The chemical problem at this site on the TRZ/ATZ family protein is how to cover a mixed surface, where aromatic and aliphatic side chains lie among charged groups and glycine-rich loops with exposed backbone. A 70-residue minibinder was edited against it, each step building on the current lead. All structures and binding outcomes here were computed, not measured.

Target: MNFSLSKLDTWKYQIKAGDRITLTGTVYTARDAAHLKLCALLDQGEPLPFDLQGTVIYYAGPAGTPPGKIIGSCGPTTSARMSAFVPRFLSLGIGGIIGKGEFPNQVKQAFFQAQVPYFSAVGGAGARIADSIKTLEVVAFPALGCESVKKLYVEKMPVFVAYDLQGNDIYACAKSSL

Starting binder: QSLREKLRKLLPKAEEAMENGDEEKFKKVYSEAIDIMLEIIYEDDLDSEYIKPSGSPKSFLKNMKKLLEQ

Computed backbone of the complex, before any changes:
């Protein structure tokens, strides 16, 4: 089922952990270096290069662009590396995160408390994810190259729901009763 | 090595951890297995039921084995 990111607040309670879905709309790429620079601006009270409210952040630094394409392979980085940033960015009002792998339990609780979904983009789908990207604009930190913040418009970007708003997550294996 | 070969190498580690009651090791192996299973399900256009939150470690191991048979 394809979901429009501009209407995230209307459907985010309907998705369940493990659902295989596609996303259409605006996402922003940011990983380690970009988050550090955003945090430095925030710490200094400086304006951000884009509004974080309601945004969906994709933890990626896309590869170079082949001839005739908008972007190269665009697979996610490992989300656990971003764990230290997540509570702050959730408190700033981001609408969702797309990454790969689980977060530590403390971070998972922050998603649930904020009522913000977490999506897993499949690493092996990098070419399919790249094909879903219809426009790309570098909006911050161009000197970071592949780690610059990019505003993407995606159509039918393939993801799995990793954390839903009911507190379920695909990485939580419920223990059997002894 | 293929995604299924990677997943197959995790199966005995998960079984050993469950057998020994090693919850920390089981959780780590489970987390790694889920990420590989997502890739298999996506590439082969399989049912996502294999990675739905399960009721138990035994249920997960059964799903993992079923996926390896696909």
């Amino acid at each position: 089922m394809n979901f429009s990111l501009s209407k995230l607040d209307t459907w985010k309670y309907q998705i369940k952990a493990g659902d295989r879905i596609t996303l259409t709309g605006t996402v922003y790429t940011a990983r380690d270096a970009a988050h550090l620079k955003l945090c430095a601006l925030l710490d200094q009270g400086e304006p951000l290069p884009f509004d974080l409210q309601g945004t969906v952040i994709y933890y990626a630094g896309p590869a170079g662009t082949p001839p005739g394409k908008i972007i190269g392979s665009c697979g996610p980085t490992t989300s656990a590396r971003m764990s230290a940033f997540v509570p702050r960015f959730l408190s700033l009002g981001i609408g969702g995160i797309i990454g790969k792998g689980e977060f530590p339990n403390q971070v998972k609780q922050a998603f649930f408390q904020a009522q913000v979904p977490y999506f897993s983009a499949v690493g092996g789908a990098g070419a399919r994810i790249a094909d879903s990207i219809k426009t790309l604009e570098v909006v911050a930190f161009p000197a970071l190259g592949c780690e610059s913040v990019k505003k993407l418009y995606v159509e039918k970007m393939p993801v799995f729901v990793a954390y839903d708003l009911q507190g379920n997550d695909i990485y939580a294996c419920a223990k059997s009763s002894l | 090595q293929s995604l299924r070969e990677k997943l197959r190498k995790l199966l005995p580690k998960a079984e050993e951890a469950m057998e020994n009651g090693d919850e920390e090791k089981f959780k780590k192996v489970y987390s790694e297995a889920i990420d590989i299973m997502l890739e298999i399900i996506y590439e082969d256009d399989l049912d996502s039921e294999y990675i739905k939150p399960s009721g138990s470690p035994k249920s997960f191991l059964k799903n993992m084995k079923k996926l390896l048979e696909q």

The binder's second helix lay across target Val122, Phe160, Ile170 and Tyr171, and the following loop ran along target Ala17 to Arg20.

The first swap, L46N, changed a loop leucine that grazed target Arg20. Predicted binding was judged far worse than the starting design's. Asn46 still grazed that arginine, while binder Tyr30 lost its hydrogen bond to target Ile170 and binder Gly55 gained one to target Ala174. The local contacts did not explain so large a drop.

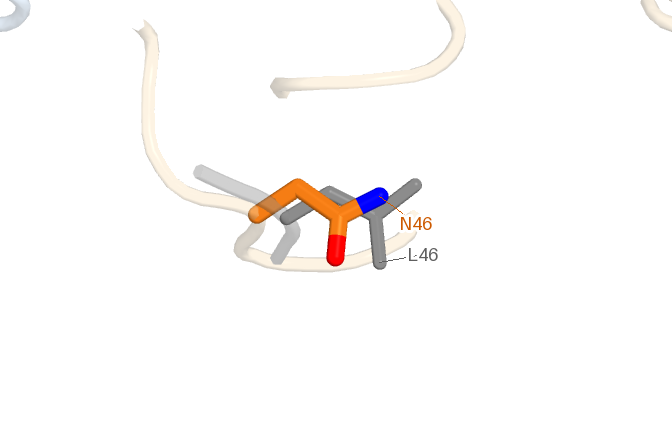
L46N, with no target residue near enough to draw; close-ups show old side chains gray, new ones orange and target residues blue. Only one of the repeated predictions is pictured each time, with dashes for its possible hydrogen bonds; the description keeps to bonds found in a majority of the models.

Next came E23D and S31H in helix 2, where Glu23 had no steady partner and Ser31 brushed target Glu102 and Tyr171. The model suggested lower affinity. His31 hydrogen-bonded to both residues and Asp23 to the target's Ser176 backbone, but binder Ile34 and Asp35 lost packing, which perhaps outweighed the new bonds.

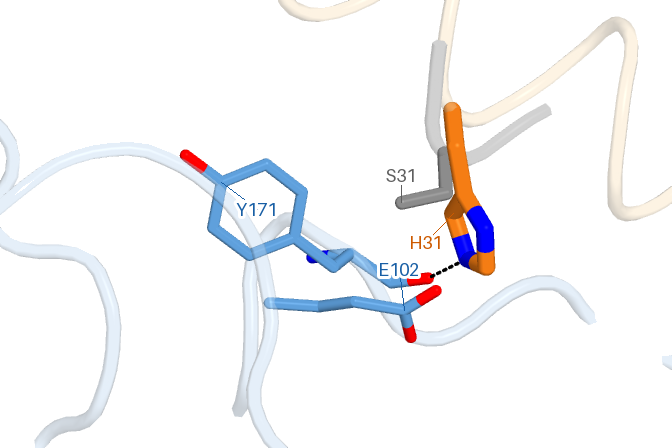
S31H beside target Glu102 and Tyr171.

Y30R and E39M were made together in the same helix. Tyr30 had bonded to the target's Ile170 backbone and covered Tyr171 to Cys173, while Glu39 met target Val122 and Gly124. With both swaps, the complex was expected to be about as stable as before, so the lead stayed. Arg30 bonded to the target's Tyr171 backbone and Met39 lay along target Val122 to Gly124, possibly offsetting the loss of binder Lys52's salt bridge.

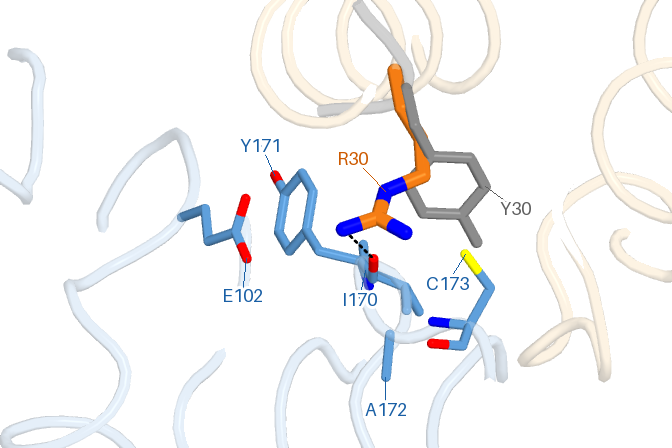
Y30R with target Glu102 and Ile170 to Cys173.

Y30L then replaced that tyrosine alone. The binder was predicted to grip more tightly, and this became the current lead. Leu30 gave up the hydrogen bond and rested against target Cys173 and Ala174, which binder Phe60 and Lys27, respectively, now also reached. A compact hydrophobe may have let this target loop settle more comfortably.

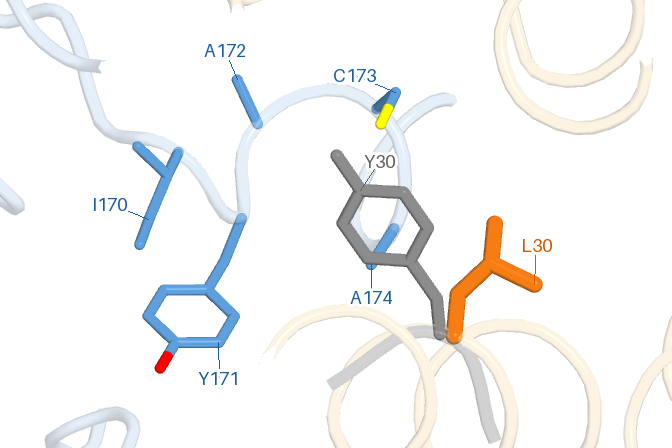
Y30L against target Ile170 to Ala174.

S54Y enlarged a loop serine that skimmed target Cys173. Its computed binding was judged equivalent, and the swap was set aside. The ring made only glancing contact with target Ala172 and Cys173, probably burying little surface.

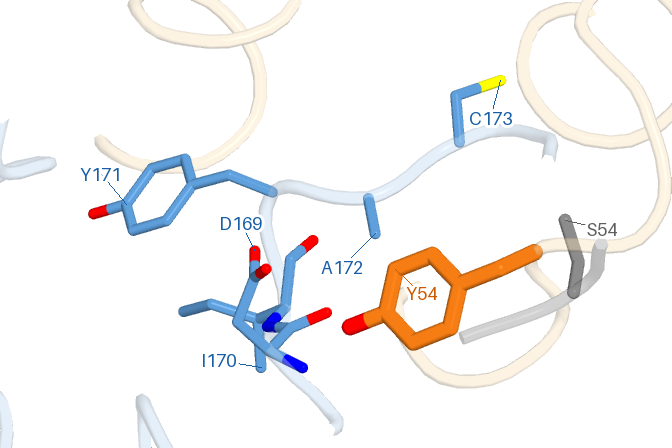
S54Y near target Asp169 to Cys173.

The next step paired D35K with K52R. Asp35, in helix 2, had packed against and hydrogen-bonded to target Tyr171, and the loop's Lys52 had touched target Gly18 and formed a salt bridge with Asp19. The model put affinity far lower. Arg52 kept the bridge, whereas Lys35 left Tyr171 and hardly reached target Gly101. That made the charge reversal the likelier culprit, though it was not isolated.

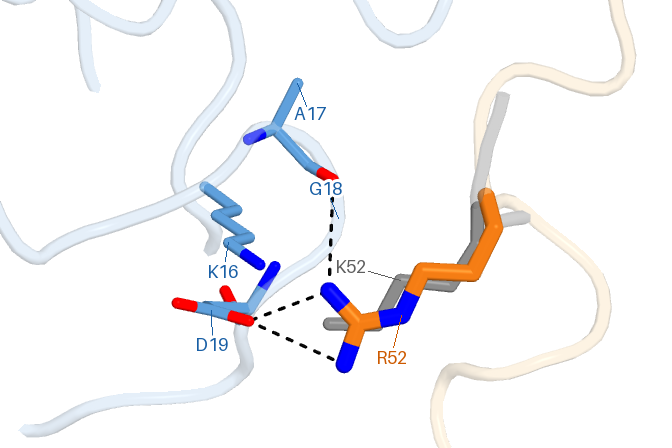
K52R alongside target Lys16 to Asp19.

D35F put an aromatic ring in place of the same aspartate facing target Tyr171. With it, the complex was expected to be less stable. Phe35 leaned on target Lys100 instead, suggesting that extra hydrophobic surface could not replace the polar link to the tyrosine.

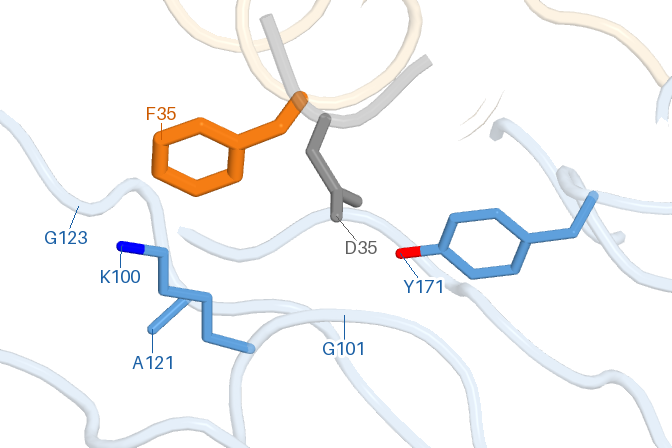
D35F with target Lys100, Gly101 and Tyr171.

K27H was then combined with S54Y. Lys27, in helix 2, had rested on target Ala174 and Lys175, while Ser54 skimmed target Cys173. The predicted grip tightened, and both swaps joined Y30L in the current lead. His27 hydrogen-bonded to target Glu102 and packed against it, and the binder's Gly55 backbone bonded to target Ser176. Since S54Y alone had been neutral, histidine probably supplied the gain, although the two could have cooperated.

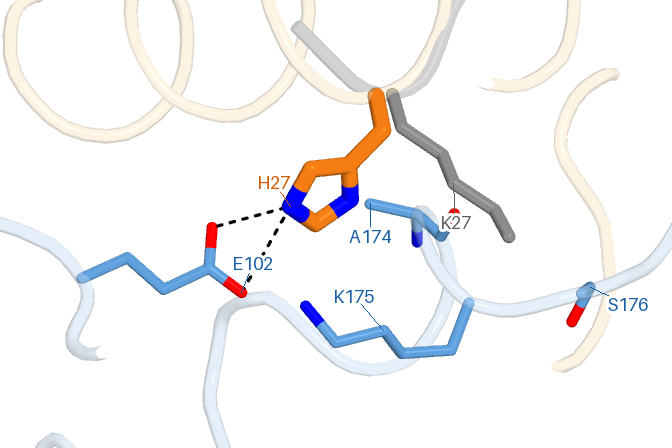
K27H with target Glu102 and Ala174 to Ser176.

L38Y altered the helix 2 leucine seated on target Phe160 and Ile170. Against the current lead, its predicted binding was far worse. Tyr38 kept both partners and reached target Gly18, but binder Glu39, Ile41 and Tyr42 each lost contact with part of the site. The larger ring plausibly disturbed the seating of the helix.

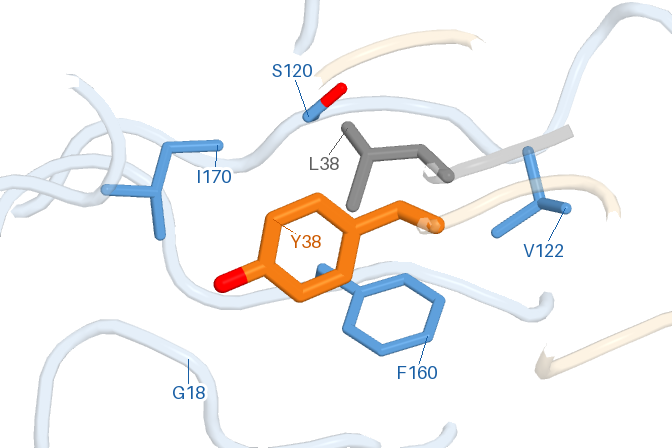
L38Y among target Gly18, Phe160 and Ile170.

Y42N removed a helix 2 ring that spanned target Val122, Gly124, Ala125, Arg128, Pro158 and Phe160. The model suggested that affinity fell. Asn42 hydrogen-bonded to target Arg128 but retained packing only with Val122 and Phe160, so broad coverage seemed to matter more than an added polar bond.

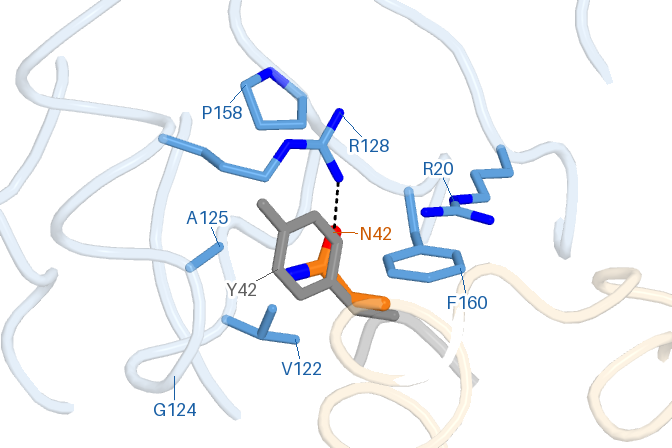
Y42N with target Val122, Arg128, Pro158 and Phe160.

D35E and L38M lengthened the binder side chains facing target Tyr171 and the Phe160/Ile170 patch, respectively. Given both, the complex was computed to be less stable. Glu35 still bonded to Tyr171 but no longer packed against it, Met38 additionally reached target Ser120, and binder Tyr42 slipped off target Gly124 and Phe160. Even conservative swaps apparently upset the fit, though neither could be blamed alone.

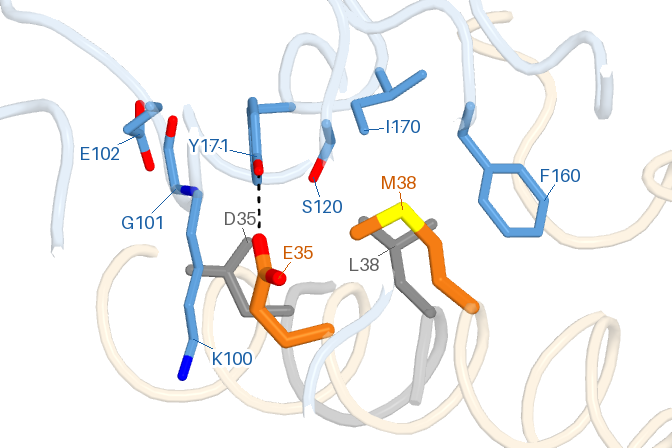
L38M and D35E with target Gly101, Ser120, Phe160, Ile170 and Tyr171.

F26K replaced a helix 2 phenylalanine touching target Leu178. The binder was predicted to hold on about as tightly, and the lead was unchanged. Lys26 bonded to the target's Ser176 backbone, perhaps compensating for lost packing around Leu178.

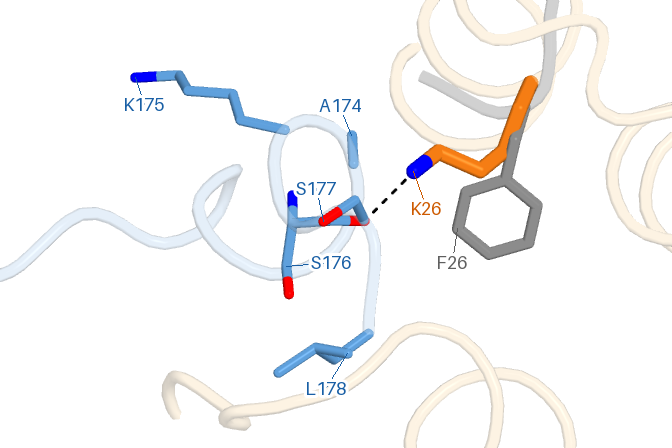
F26K beside target Ala174 to Leu178.

F60L trimmed a helix 3 residue lying against target Cys173. Its modelled binding was judged worse. Leu60 kept that contact, but binder Leu30 lost its own with the cysteine, and binder Gly55 lost its bond to target Ser176. The ring may have supported the neighbouring contacts.

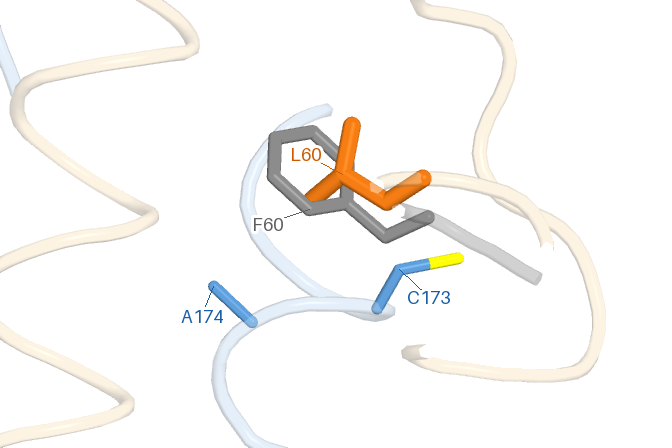
F60L near target Cys173 and Ala174.

L38D and E39K changed the leucine on target Phe160 and Ile170 and the glutamate bonded to the target backbone at Gly123 and Gly124. The model indicated far lower affinity. It could not place the binder reliably, so no new contacts could be read. Burying an acid and removing a backbone hydrogen-bond acceptor were both plausible costs.

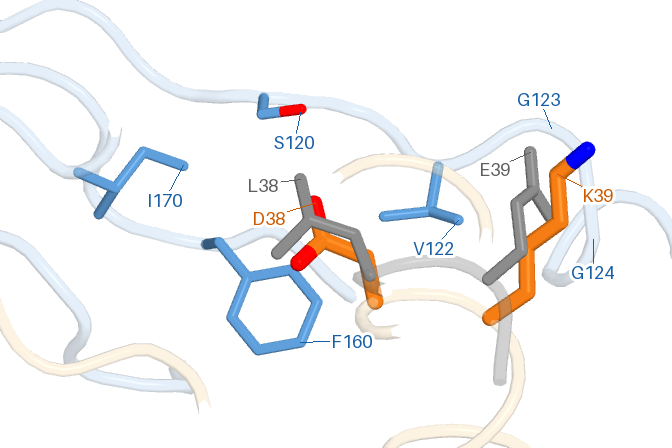
L38D and E39K with target Val122 to Gly124, Phe160 and Ile170.

S31N changed a serine that by now hydrogen-bonded to target Glu102 and packed against Tyr171. With asparagine there, the complex was expected to be much less stable. Asn31 kept the bond, but both it and binder Asp35 lost packing on Tyr171, and contacts with target Gly123 and Gly124 thinned. Together with the earlier histidine variant, this suggested little spare room.

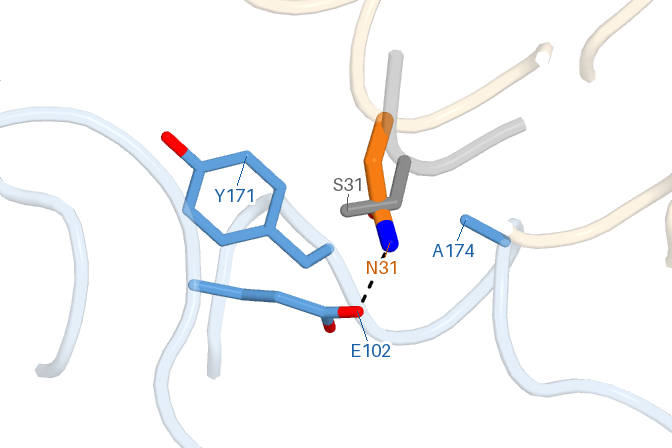
S31N with target Glu102, Tyr171 and Ala174.

Y42K revisited the tyrosine spread between target Val122, Arg128 and Phe160. The predicted grip became far looser. Lys42 bonded to the target's Val122 backbone and kept some packing, but it lacked the ring's flat surface and put a positive charge beside target Arg128, probably an added penalty.

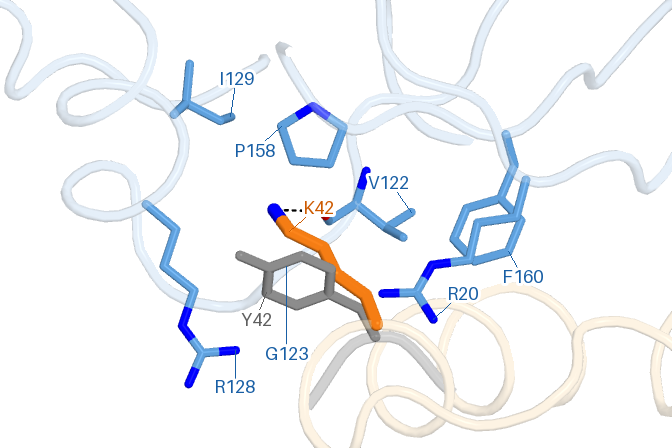
Y42K among target Val122, Gly123, Arg128, Pro158 and Phe160.

L38E alone replaced the leucine on target Phe160 and Ile170. Computed binding was judged far worse, and no dependable bound arrangement emerged. The likely reason was the cost of stripping water from a carboxylate over a nonpolar patch.

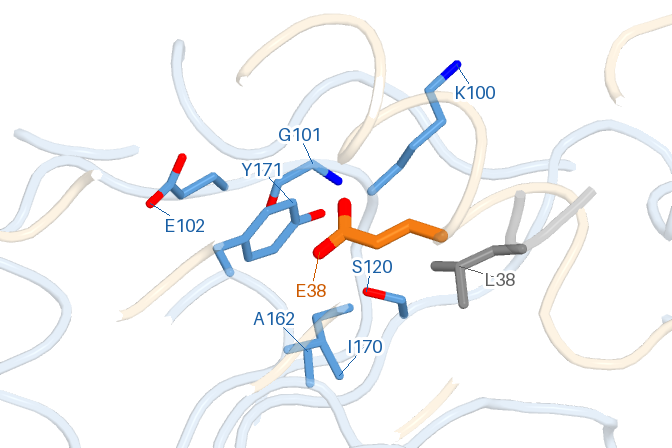
L38E laid onto the earlier design's pose, with target Ser120, Ile170 and Tyr171.

G55K added a side chain to the loop glycine whose backbone bonded to target Ser176. The model suggested higher affinity, and the swap was kept. Lys55 itself only brushed target Cys173, but binder Pro53 now packed against target Ala174, binder Tyr54 formed a backbone-to-backbone bond with that alanine, and binder His27 reached target Tyr171. Packing on target Leu178 was lost. The benefit therefore looked indirect, perhaps from a reshaped loop.

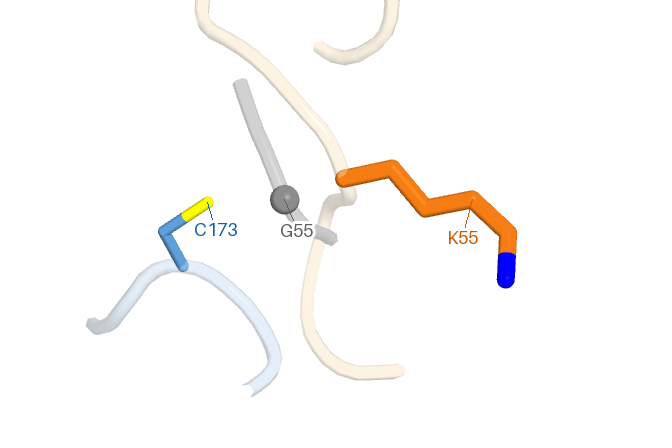
G55K beside target Cys173.

The best design overall carried K27H, Y30L, S54Y and G55K. It was predicted to bind far better than the start, with a confidently modelled interface.

Final binder: QSLREKLRKLLPKAEEAMENGDEEKFHKVLSEAIDIMLEIIYEDDLDSEYIKPYKSPKSFLKNMKKLLEQ

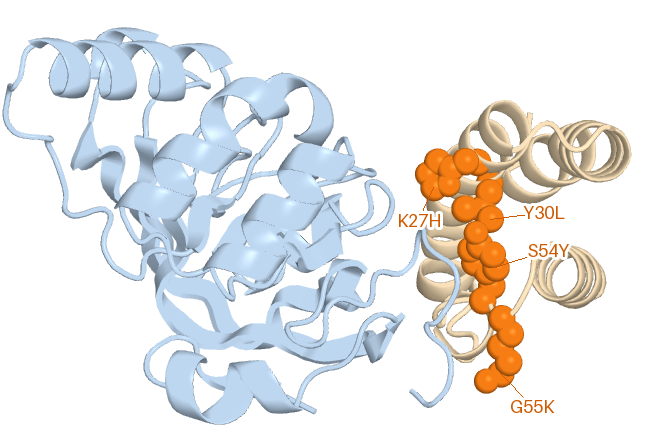
The final complex, with the target pale blue, the binder pale orange and side chains that differ from the start as orange spheres.

The predictions favored an interface carried by binder helix 2: Leu38 on target Phe160 and Ile170, flanked by binder Ile34 and Ile41, with Tyr42's broad ring reaching target Arg128. Around that core they favored short polar side chains, Ser31 for target Glu102 and Asp35 for target Tyr171, along with histidine at 27, leucine at 30 and a supporting phenylalanine at 60. Binder Glu39 bonded to exposed target backbone, while the binder loop kept salt bridges from Asp45 and Lys52 to target Arg20 and Asp19, and did better with lysine than glycine at 55. The predictions disfavored acid or extra bulk at binder position 38, loss of the ring at 42 or 60, larger residues at 31 or 35, and asparagine at 46. New hydrogen bonds generally did not pay when packing along the core was lost.